The starting design is an antibody Fv directed at a Curtobacterium protein containing a replicative helicase inhibitor G39P N-terminal domain. Its heavy chain (HC) lies against a helical face of the target, and its light chain (LC) covers the neighbouring loops. All structures and effects described here are computed, and none has been confirmed by experiment.

Target sequence: MDLDETAKLLTVIAAYDNRNVTRETVVVWQQALGHLSLNVAQQAVVLHFKESTEYLKPGHVHAASKRVQDAHDRAARIETQRQAALTPAEITLDRAAHEADVAKWVTYYREHAHER

Starting design: VH: QVQLQQSGPELVKPGVSVKISCKASGYTSDDAEFYWVKQRPGQGLEWIGWIIPYFGLTKYNEKFKGKATLTADTSSSTASMQLSSLTSEDSAVYFCARFEIDGREYWGQGTSVTVSS VL: DIVLTQSPASLAVSLGQRATISCRASESVTNEEYNNMNWYQQKPGQPPKLLIYRTSTLESGIPARFSGSGSRTDFTLTINPVEADDVATYYCQQRYRGPYTFGSGTKLEIK

Computed backbone of the complex, before any changes:
């Protein structure tokens, strides 16, 4: 997170606990949490306030963000595994088999169209 | 200075919905919150919830979940609250407020909603 | 929900004297950093106006004759000296845990 993003994060925090946010606050928090993405940090803040009434400090965001990042990583692994279950070859072979069946059916129908 | 202008009074029938708007002007930031308060005639104040437009993030008083829906449009600096399935208990003045990152708090003029049978 | 009980419900004070308004919370609103009680003034036909946040910090533009104190469950707004412009209803609000409830209100009059 850069300074602008850190200020946005502190807006979320202030909505929960009514704290003052000064320029100095933004600088200190950016130094502590600058390595985190805003999306992960924001979710960590929400998670903290769902579970705790403790005054939120950068360390709480860091700890909660590990839980948020683990959940994101788990979801990403599940999606990767889902995509890997369908290989391009399986999709291609299934389609080719279907088209071959249709072609046999069309050929049969044409050959028998004149029978009375 | 931030100024908040709310939409005008509403006279509505029970069972319908109403949407109240709150437009911020002046030197506003895109990331400040809007929050909403209900005041029935001769009664105190009830906190409804807040929205942070940049994130689309909301928090509701459980009493108002299903009743109030908060939305915002950052391009117009406008927050809105929709009240659904209106009853006489919803007749009140509704205020929006804005908490700026510098600690200053600004209030709209209030919007009167009257639900008549 | 945290219930805030204000006393008295109404108060008449002579100009120049001290007014004291109490707010009691049903559970502590104090964390390690702050006593999370705000005070608002509301005049008829107007929105609430923030006076004091986090128990004792004056909002920008609010005269120093307003002050606040307290911790945990017991909080006080003091107006000293009372001036004619102070006729209004006063509300406490906790910001410790949502929903961010308001007190029942105290109406101040000049006698």
């Amino acid at each position: 997170m850069d300074l602008d993003e850190t200020a946005k994060l502190l807006t979320v925090i202030a909505a929960y606990d009514n704290r003052n946010v000064t320029r100095e606050t933004v600088v200190v928090w950016q130094q502590a949490l600058g390595h985190l993405s805003l999306n992960v940090a924001q979710q960590a803040v929400v998670l903290h306030f769902k579970e705790s009434t403790e005054y939120l400090k950068p360390g709480h965001v860091h700890a909660a963000s590990k839980r948020v990042q683990d959940a994101h990583d788990r979801a990403a692994r599940i999606e990767t595994q889902r995509q890997a279950a369908l290989t391009p070859a399986e999709i291609t072979l299934d389609r080719a088999a279907h088209e071959a069946d249709v072609a046999k059916w069309v050929t049969y129908y044409r050959e028998h169209a004149h029978e009375r | 200075q931030v100024q908040l202008q709310q939409s005008g009074p509403e006279l509505v029938k029970p069972g319908v919905s109403v949407k109240i708007s709150c437009k911020a002007s002046g030197y506003t930031s895109d990331d400040a919150e809007f929050y909403w308060v209900k005041q029935r005639p001769g009664q105190g104040l009830e906190w409804i919830g807040w929205i942070i437009p940049y994130f689309g993030l909301t928090k509701y008083n459980e009493k108002f979940k299903g009743k109030a829906t908060l939305t915002a449009d950052t391009s117009s600096s406008t927050a809105s609250m929709q009240l659904s399935s209106l009853t006489s208990e919803d007749s009140a003045v509704y205020f929006c407020a804005r908490f700026e990152i510098d600690g200053r708090e600004y209030w709209g003029q209030g919007t009167s909603v009257t639900v008549s049978s | 929900d945290i219930v805030l009980t204000q006393s008295p419900a109404s108060l008449a004070v002579s100009l120049g004297q001290r007014a004291t308004i109490s707010c009691r919370a049903s559970e502590s609103v104090t964390n390690e950093e702050y006593n999370n009680m705000n005070w608002y003034q509301q005049k008829p036909g107007q929105p609430p106006k923030l006076l004091i946040y986090r128990t004792s910090t004056l909002e920008s533009g609010i005269p120093a004759r307003f002050s606040g104190s307290g911790s945990r469950t017991d909080f006080t707004l003091t107006i000293n000296p009372v001036e004619a412009d102070d006729v209004a209803t006063y509300y406490c609000q906790q910001r410790y845990r949502g929903p961010y409830t308001f007190g029942s209100g105290t109406k101040l009059e000049i006698k």

Numbering runs sequentially along each chain. Binder residues are marked HC or LC, and all others are the target's. CDR-H2 rests on Lys8, Val12, Ala15, Tyr16, Leu38, Gln42 and Val46, flanked by CDR-H1 at Lys8 and Ala15 and by CDR-H3 at Ala7 and Val21. The LC meets Asn18, Arg19, Asn20, Thr53, Tyr55 and Lys57.

The first mutant has arginine in place of HC Leu57, a CDR-H2 residue that lies against Val12 and Val46. Think of this edit as a large downgrade to predicted binding. No reliable pose emerges, so its contacts are unknown. A long, charged side chain is probably ill suited to a spot lined by valines.

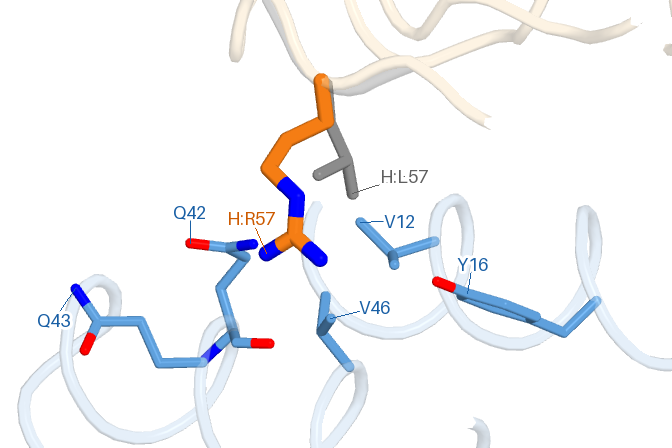
Arginine (orange) in place of HC Leu57 (gray), overlaid on the earlier pose by target Val12, Tyr16, Gln42, Gln43 and Val46 (blue). These views use one predicted model apiece and draw its polar contacts as dashes; the discussion ignores those that don't recur across predictions.

The next mutant puts tryptophan in place of the same HC Leu57, over Val12 and Val46. With this edit, the binder is expected to bind far less avidly. Again the complex cannot be placed with confidence. Both replacements are larger than leucine, which suggests that space is tight and hydrophobic character alone is not enough. Leucine stays.

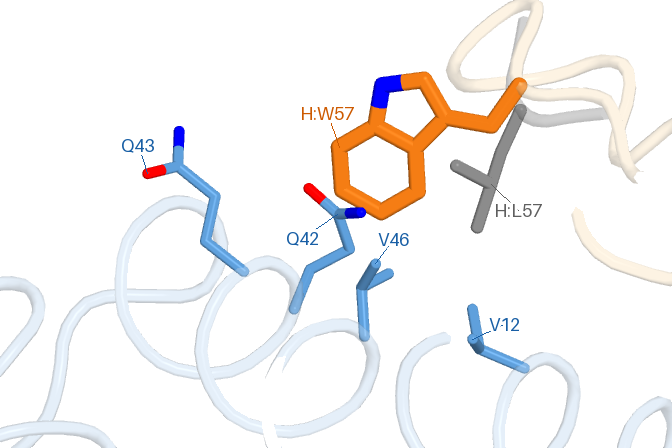
Tryptophan in place of HC Leu57, overlaid on the earlier pose near Val12, Gln42, Gln43 and Val46.

In CDR-L1, proline goes in place of LC Glu32, which touches Tyr55 and forms a salt bridge with Lys57. Swap it in and the design ends up a stronger binder in the prediction, so this mutant becomes the working design. Proline gives up the salt bridge but stays against Tyr55, while LC Tyr34 gains hydrogen bonds to the backbone of Asp17 and Arg19. Proline restricts its own backbone, and may hold the loop in a shape that favors those bonds.

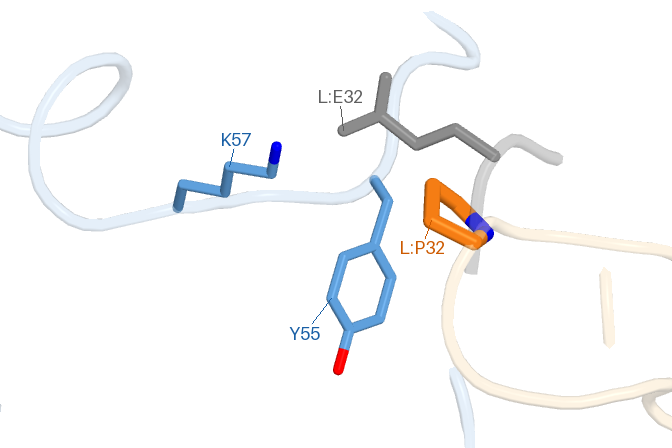
Proline in place of LC Glu32, with Tyr55 and Lys57.

Lysine then goes in place of HC Arg104, a CDR-H3 residue without any lasting target contact. Bearing this edit, the binder has about the same computed strength, and the working design keeps arginine. Lysine makes no lasting contact either, and trading positive side chains off the interface plausibly matters little.

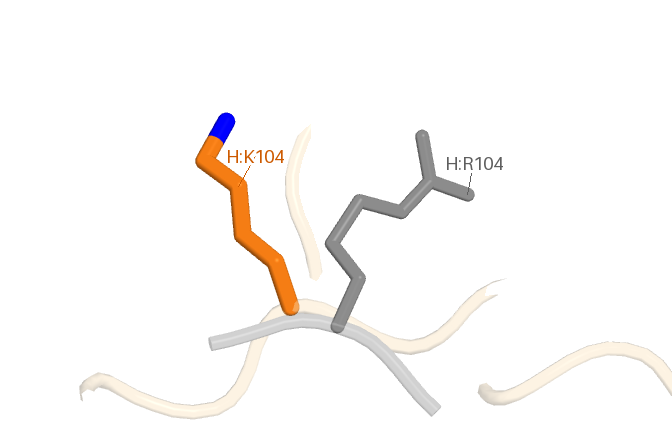
Lysine in place of HC Arg104, with no target residue near enough to draw.

Another mutant has leucine in place of LC Asn36, which in the working design hydrogen bonds from CDR-L1 to the backbone of Asp17. The predicted verdict on binding is that it worsens, and the edit is dropped. Leucine settles against Asn18 and the pose shifts. LC Tyr34 loses its bonds to the Asp17 and Arg19 backbone, and LC Glu33 leaves Tyr55. New contacts, from HC Leu57 to Val12 and Gln42 and from LC Tyr34 to Asn20, apparently do not compensate. Exposed backbone needs polar partners, which a leucine side chain cannot supply.

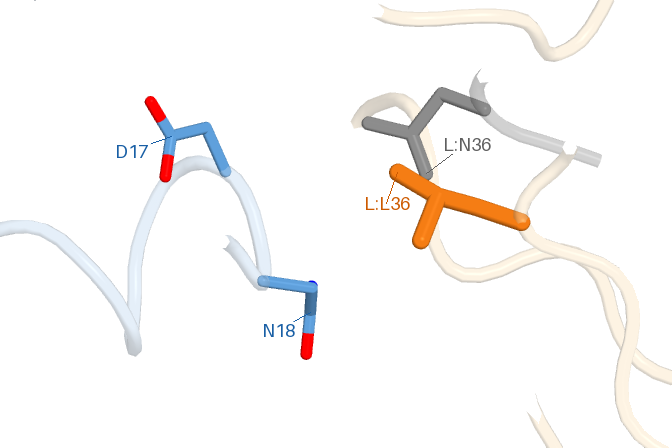
Leucine in place of LC Asn36, with Asp17 and Asn18.

One position earlier, aspartate goes in place of LC Asn35, which has no consistent hold on the target. Think of it as a neutral edit for modelled binding, which is not carried forward. Aspartate also stays clear of the target. LC Tyr34 loses its Asp17 backbone bond and its contact with Tyr55, and the contacts do not explain why this costs so little.

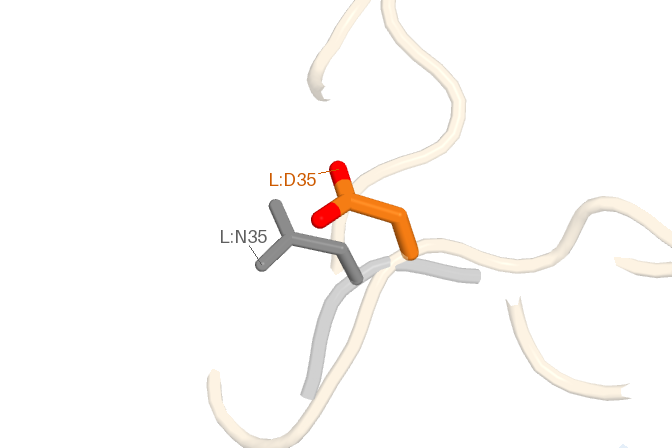
Aspartate in place of LC Asn35, with no target residue in drawing range.

In CDR-H1, the next mutant carries leucine in place of HC Glu33, which sits against Ala15. With this edit, the binder is predicted to bind far more avidly, and it joins the working design. Leucine covers the same Ala15. Around it, HC Asp31 goes from simply touching Lys8 to forming a salt bridge with it, HC Leu57 picks up Val12, and HC Ile101 picks up Ala7. An alanine methyl offers a carboxylate nothing to pair with, so the gain likely comes from no longer burying a charge there.

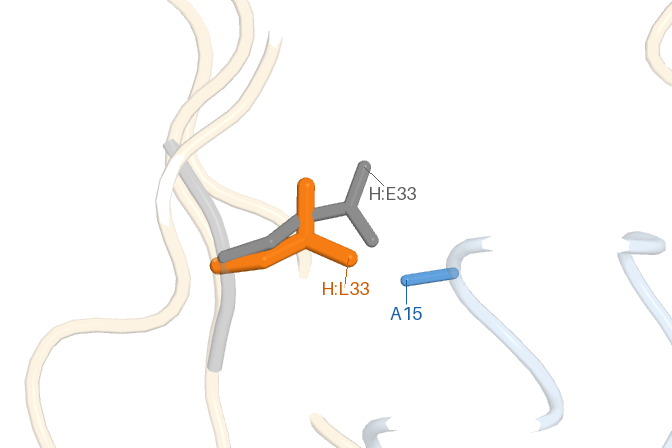
Leucine in place of HC Glu33, with Ala15.

Nearby, isoleucine goes in place of HC Asp31, now the salt-bridge partner of Lys8. Swap it in and the binder ends up weaker by prediction, so aspartate stays. Isoleucine only leans on Lys8. It seems to surrender a polar interaction without reaching anything new in return.

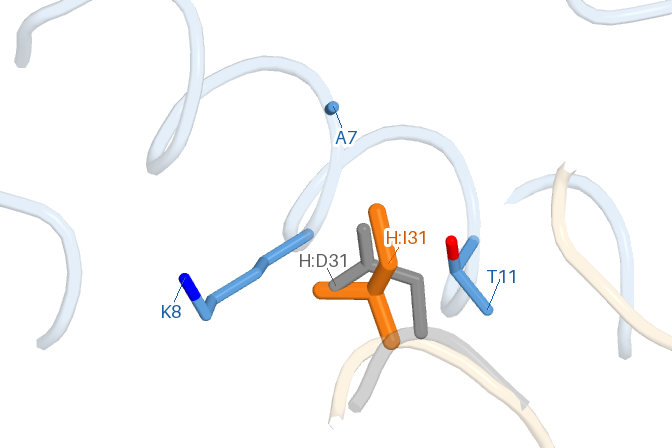
Isoleucine in place of HC Asp31, with Ala7, Lys8 and Thr11.

Back in CDR-H2, aspartate goes in place of HC Phe55, whose ring nestles among Lys8, Val12, Leu38 and Gln42. Bearing this edit, the binder is computed to bind much less strongly, and it is set aside. The model finds no trustworthy pose. Although Lys8 is close, a short, charged side chain presumably leaves Val12 and Leu38 uncovered and brings polarity into a greasy patch.

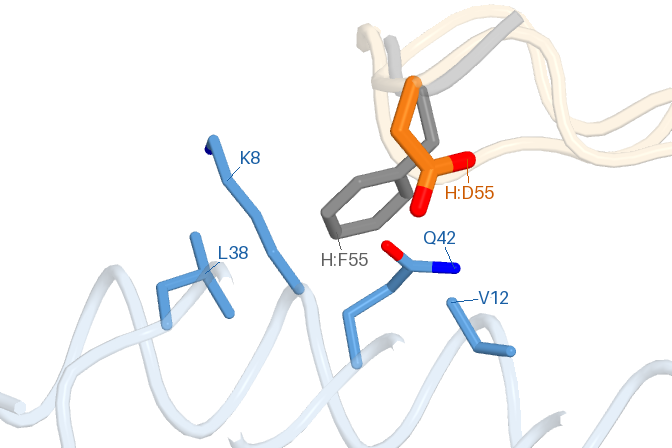
Aspartate in place of HC Phe55, overlaid on the earlier pose among Lys8, Val12, Leu38 and Gln42.

In CDR-L3, a mutant has leucine in place of LC Arg95, which rests against Asn18. The computed verdict on binding is that it worsens sharply, and arginine is retained. Leucine still touches Asn18, and hydrogen bonds even appear from the HC Asp31 backbone to Thr11 and from LC Tyr100 to the Ala15 backbone. These contacts do not account for the drop. Arginine's length or charge may suit this polar loop better.

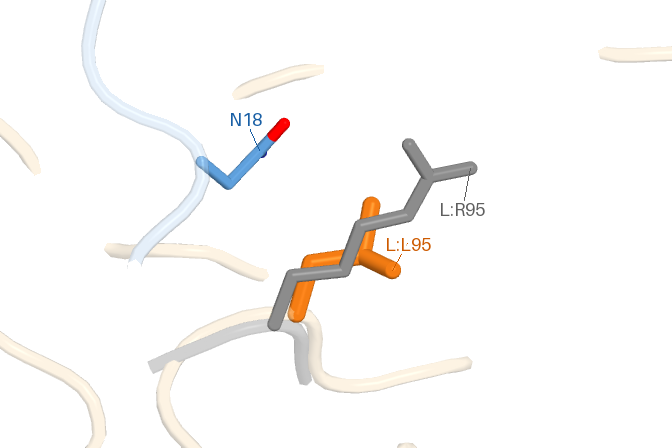
Leucine in place of LC Arg95, with Asn18.

Next comes tyrosine in place of HC Phe55, the ring that contacts Lys8, Val12, Leu38 and Gln42. Think of this edit as a large downgrade in predicted binding, leaving the working design unchanged. The pose is too uncertain to read. Tyrosine adds only a hydroxyl, so together with the aspartate result this suggests a snug site that tolerates polar groups poorly.

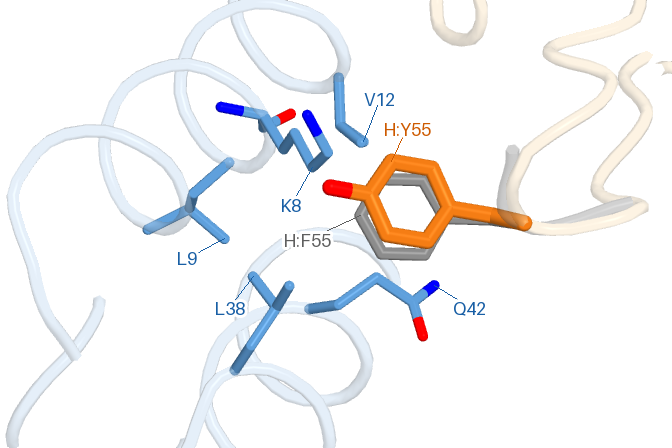
Tyrosine in place of HC Phe55, overlaid on the earlier pose among Lys8, Leu9, Val12, Leu38 and Gln42.

Another mutant puts tyrosine in place of HC Asp31, still paired with Lys8. With this edit, the binder is expected to bind more avidly, and the working design adopts it. Tyrosine spreads over Asp4, Ala7 and Lys8 and hydrogen bonds to Asp4, while HC Ile101 gains Leu10 and Thr11. Like isoleucine, it forfeits the salt bridge, but its longer reach and polar tip appear to more than repay the loss.

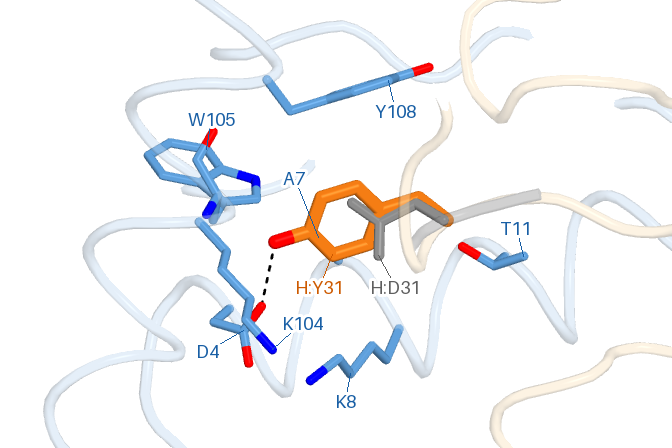
Tyrosine in place of HC Asp31, with the earlier binder overlaid on the new pose, near target Asp4, Ala7, Lys8, Thr11, Lys104, Trp105 and Tyr108.

Methionine then goes in place of HC Tyr54, a CDR-H2 residue lying along Lys8. Swap it in and the design ends up a much weaker binder in the model, so tyrosine stays. Methionine still reaches Lys8, but the pose moves. HC Asp30 loses the contact and salt bridge it makes with Lys8 in the working design, and HC Tyr31 no longer rests on Asp4. The rigid ring may brace this corner in a way that a flexible chain cannot.

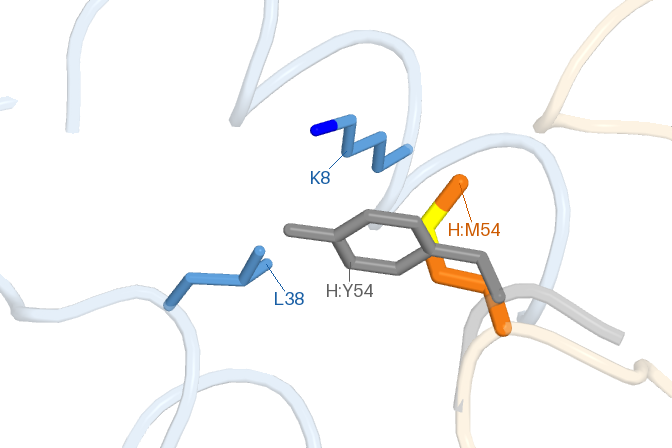
Methionine in place of HC Tyr54, with Lys8 and Leu38.

In CDR-H3, histidine goes in place of HC Gly103, which makes no persistent target contact. Bearing this edit, the binder has essentially unchanged predicted strength, and glycine is kept. Histidine hydrogen bonds to Asn20, while HC Ile101 loses Ala7. The gain and the loss may cancel.

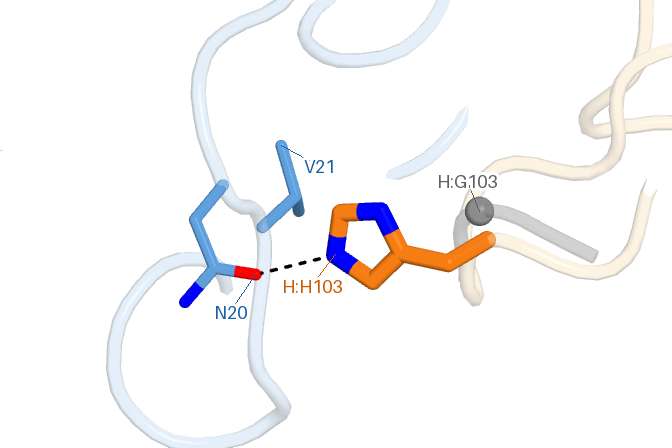
Histidine in place of HC Gly103, with the earlier binder overlaid on the new pose, near Asn20 and Val21.

The best design overall combines proline in place of LC Glu32, leucine in place of HC Glu33 and tyrosine in place of HC Asp31. It is predicted to bind far better than the starting design, with a confidently modelled interface.

Final design: VH: QVQLQQSGPELVKPGVSVKISCKASGYTSDYALFYWVKQRPGQGLEWIGWIIPYFGLTKYNEKFKGKATLTADTSSSTASMQLSSLTSEDSAVYFCARFEIDGREYWGQGTSVTVSS VL: DIVLTQSPASLAVSLGQRATISCRASESVTNPEYNNMNWYQQKPGQPPKLLIYRTSTLESGIPARFSGSGSRTDFTLTINPVEADDVATYYCQQRYRGPYTFGSGTKLEIK

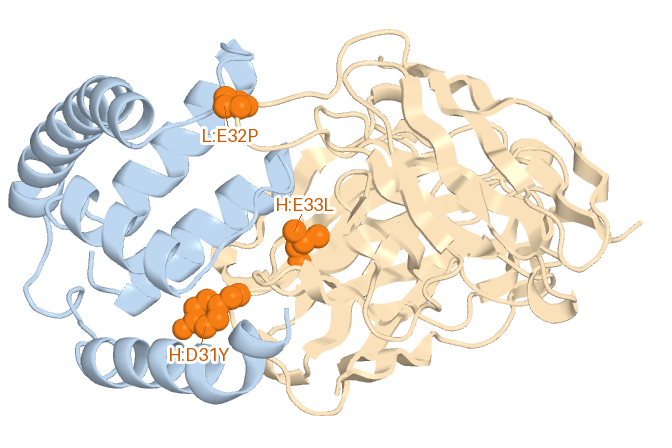
The final complex, with the target pale blue, the binder pale orange and the changed side chains as orange spheres.

On the target's helical face, the predictions favor closely fitted nonpolar side chains: HC Leu33 over Ala15, HC Phe55 against Val12 and Leu38, and HC Leu57 against Val12 and Val46. Around Asp4 and Lys8 they favor aromatic rings with polar tips, HC Tyr31 and HC Tyr54, with HC Asp30 supplying the counter-charge to Lys8. HC Trp50 and HC Ile101 also carry the interface, though neither is varied here.

Along the loop from Asp17 to Asn20, the predictions favor polar partners, notably LC Asn36 and LC Arg95, with LC Tyr34 bonding to the backbone and LC Pro32 beside Tyr55. They argue against a charge over Ala15, polar groups at HC position 55, extra bulk at HC position 57, and trading the rings near Lys8 or the polar residues at the loop for aliphatic or flexible nonpolar side chains. The edits tried at positions without a lasting target contact bring no predicted gain.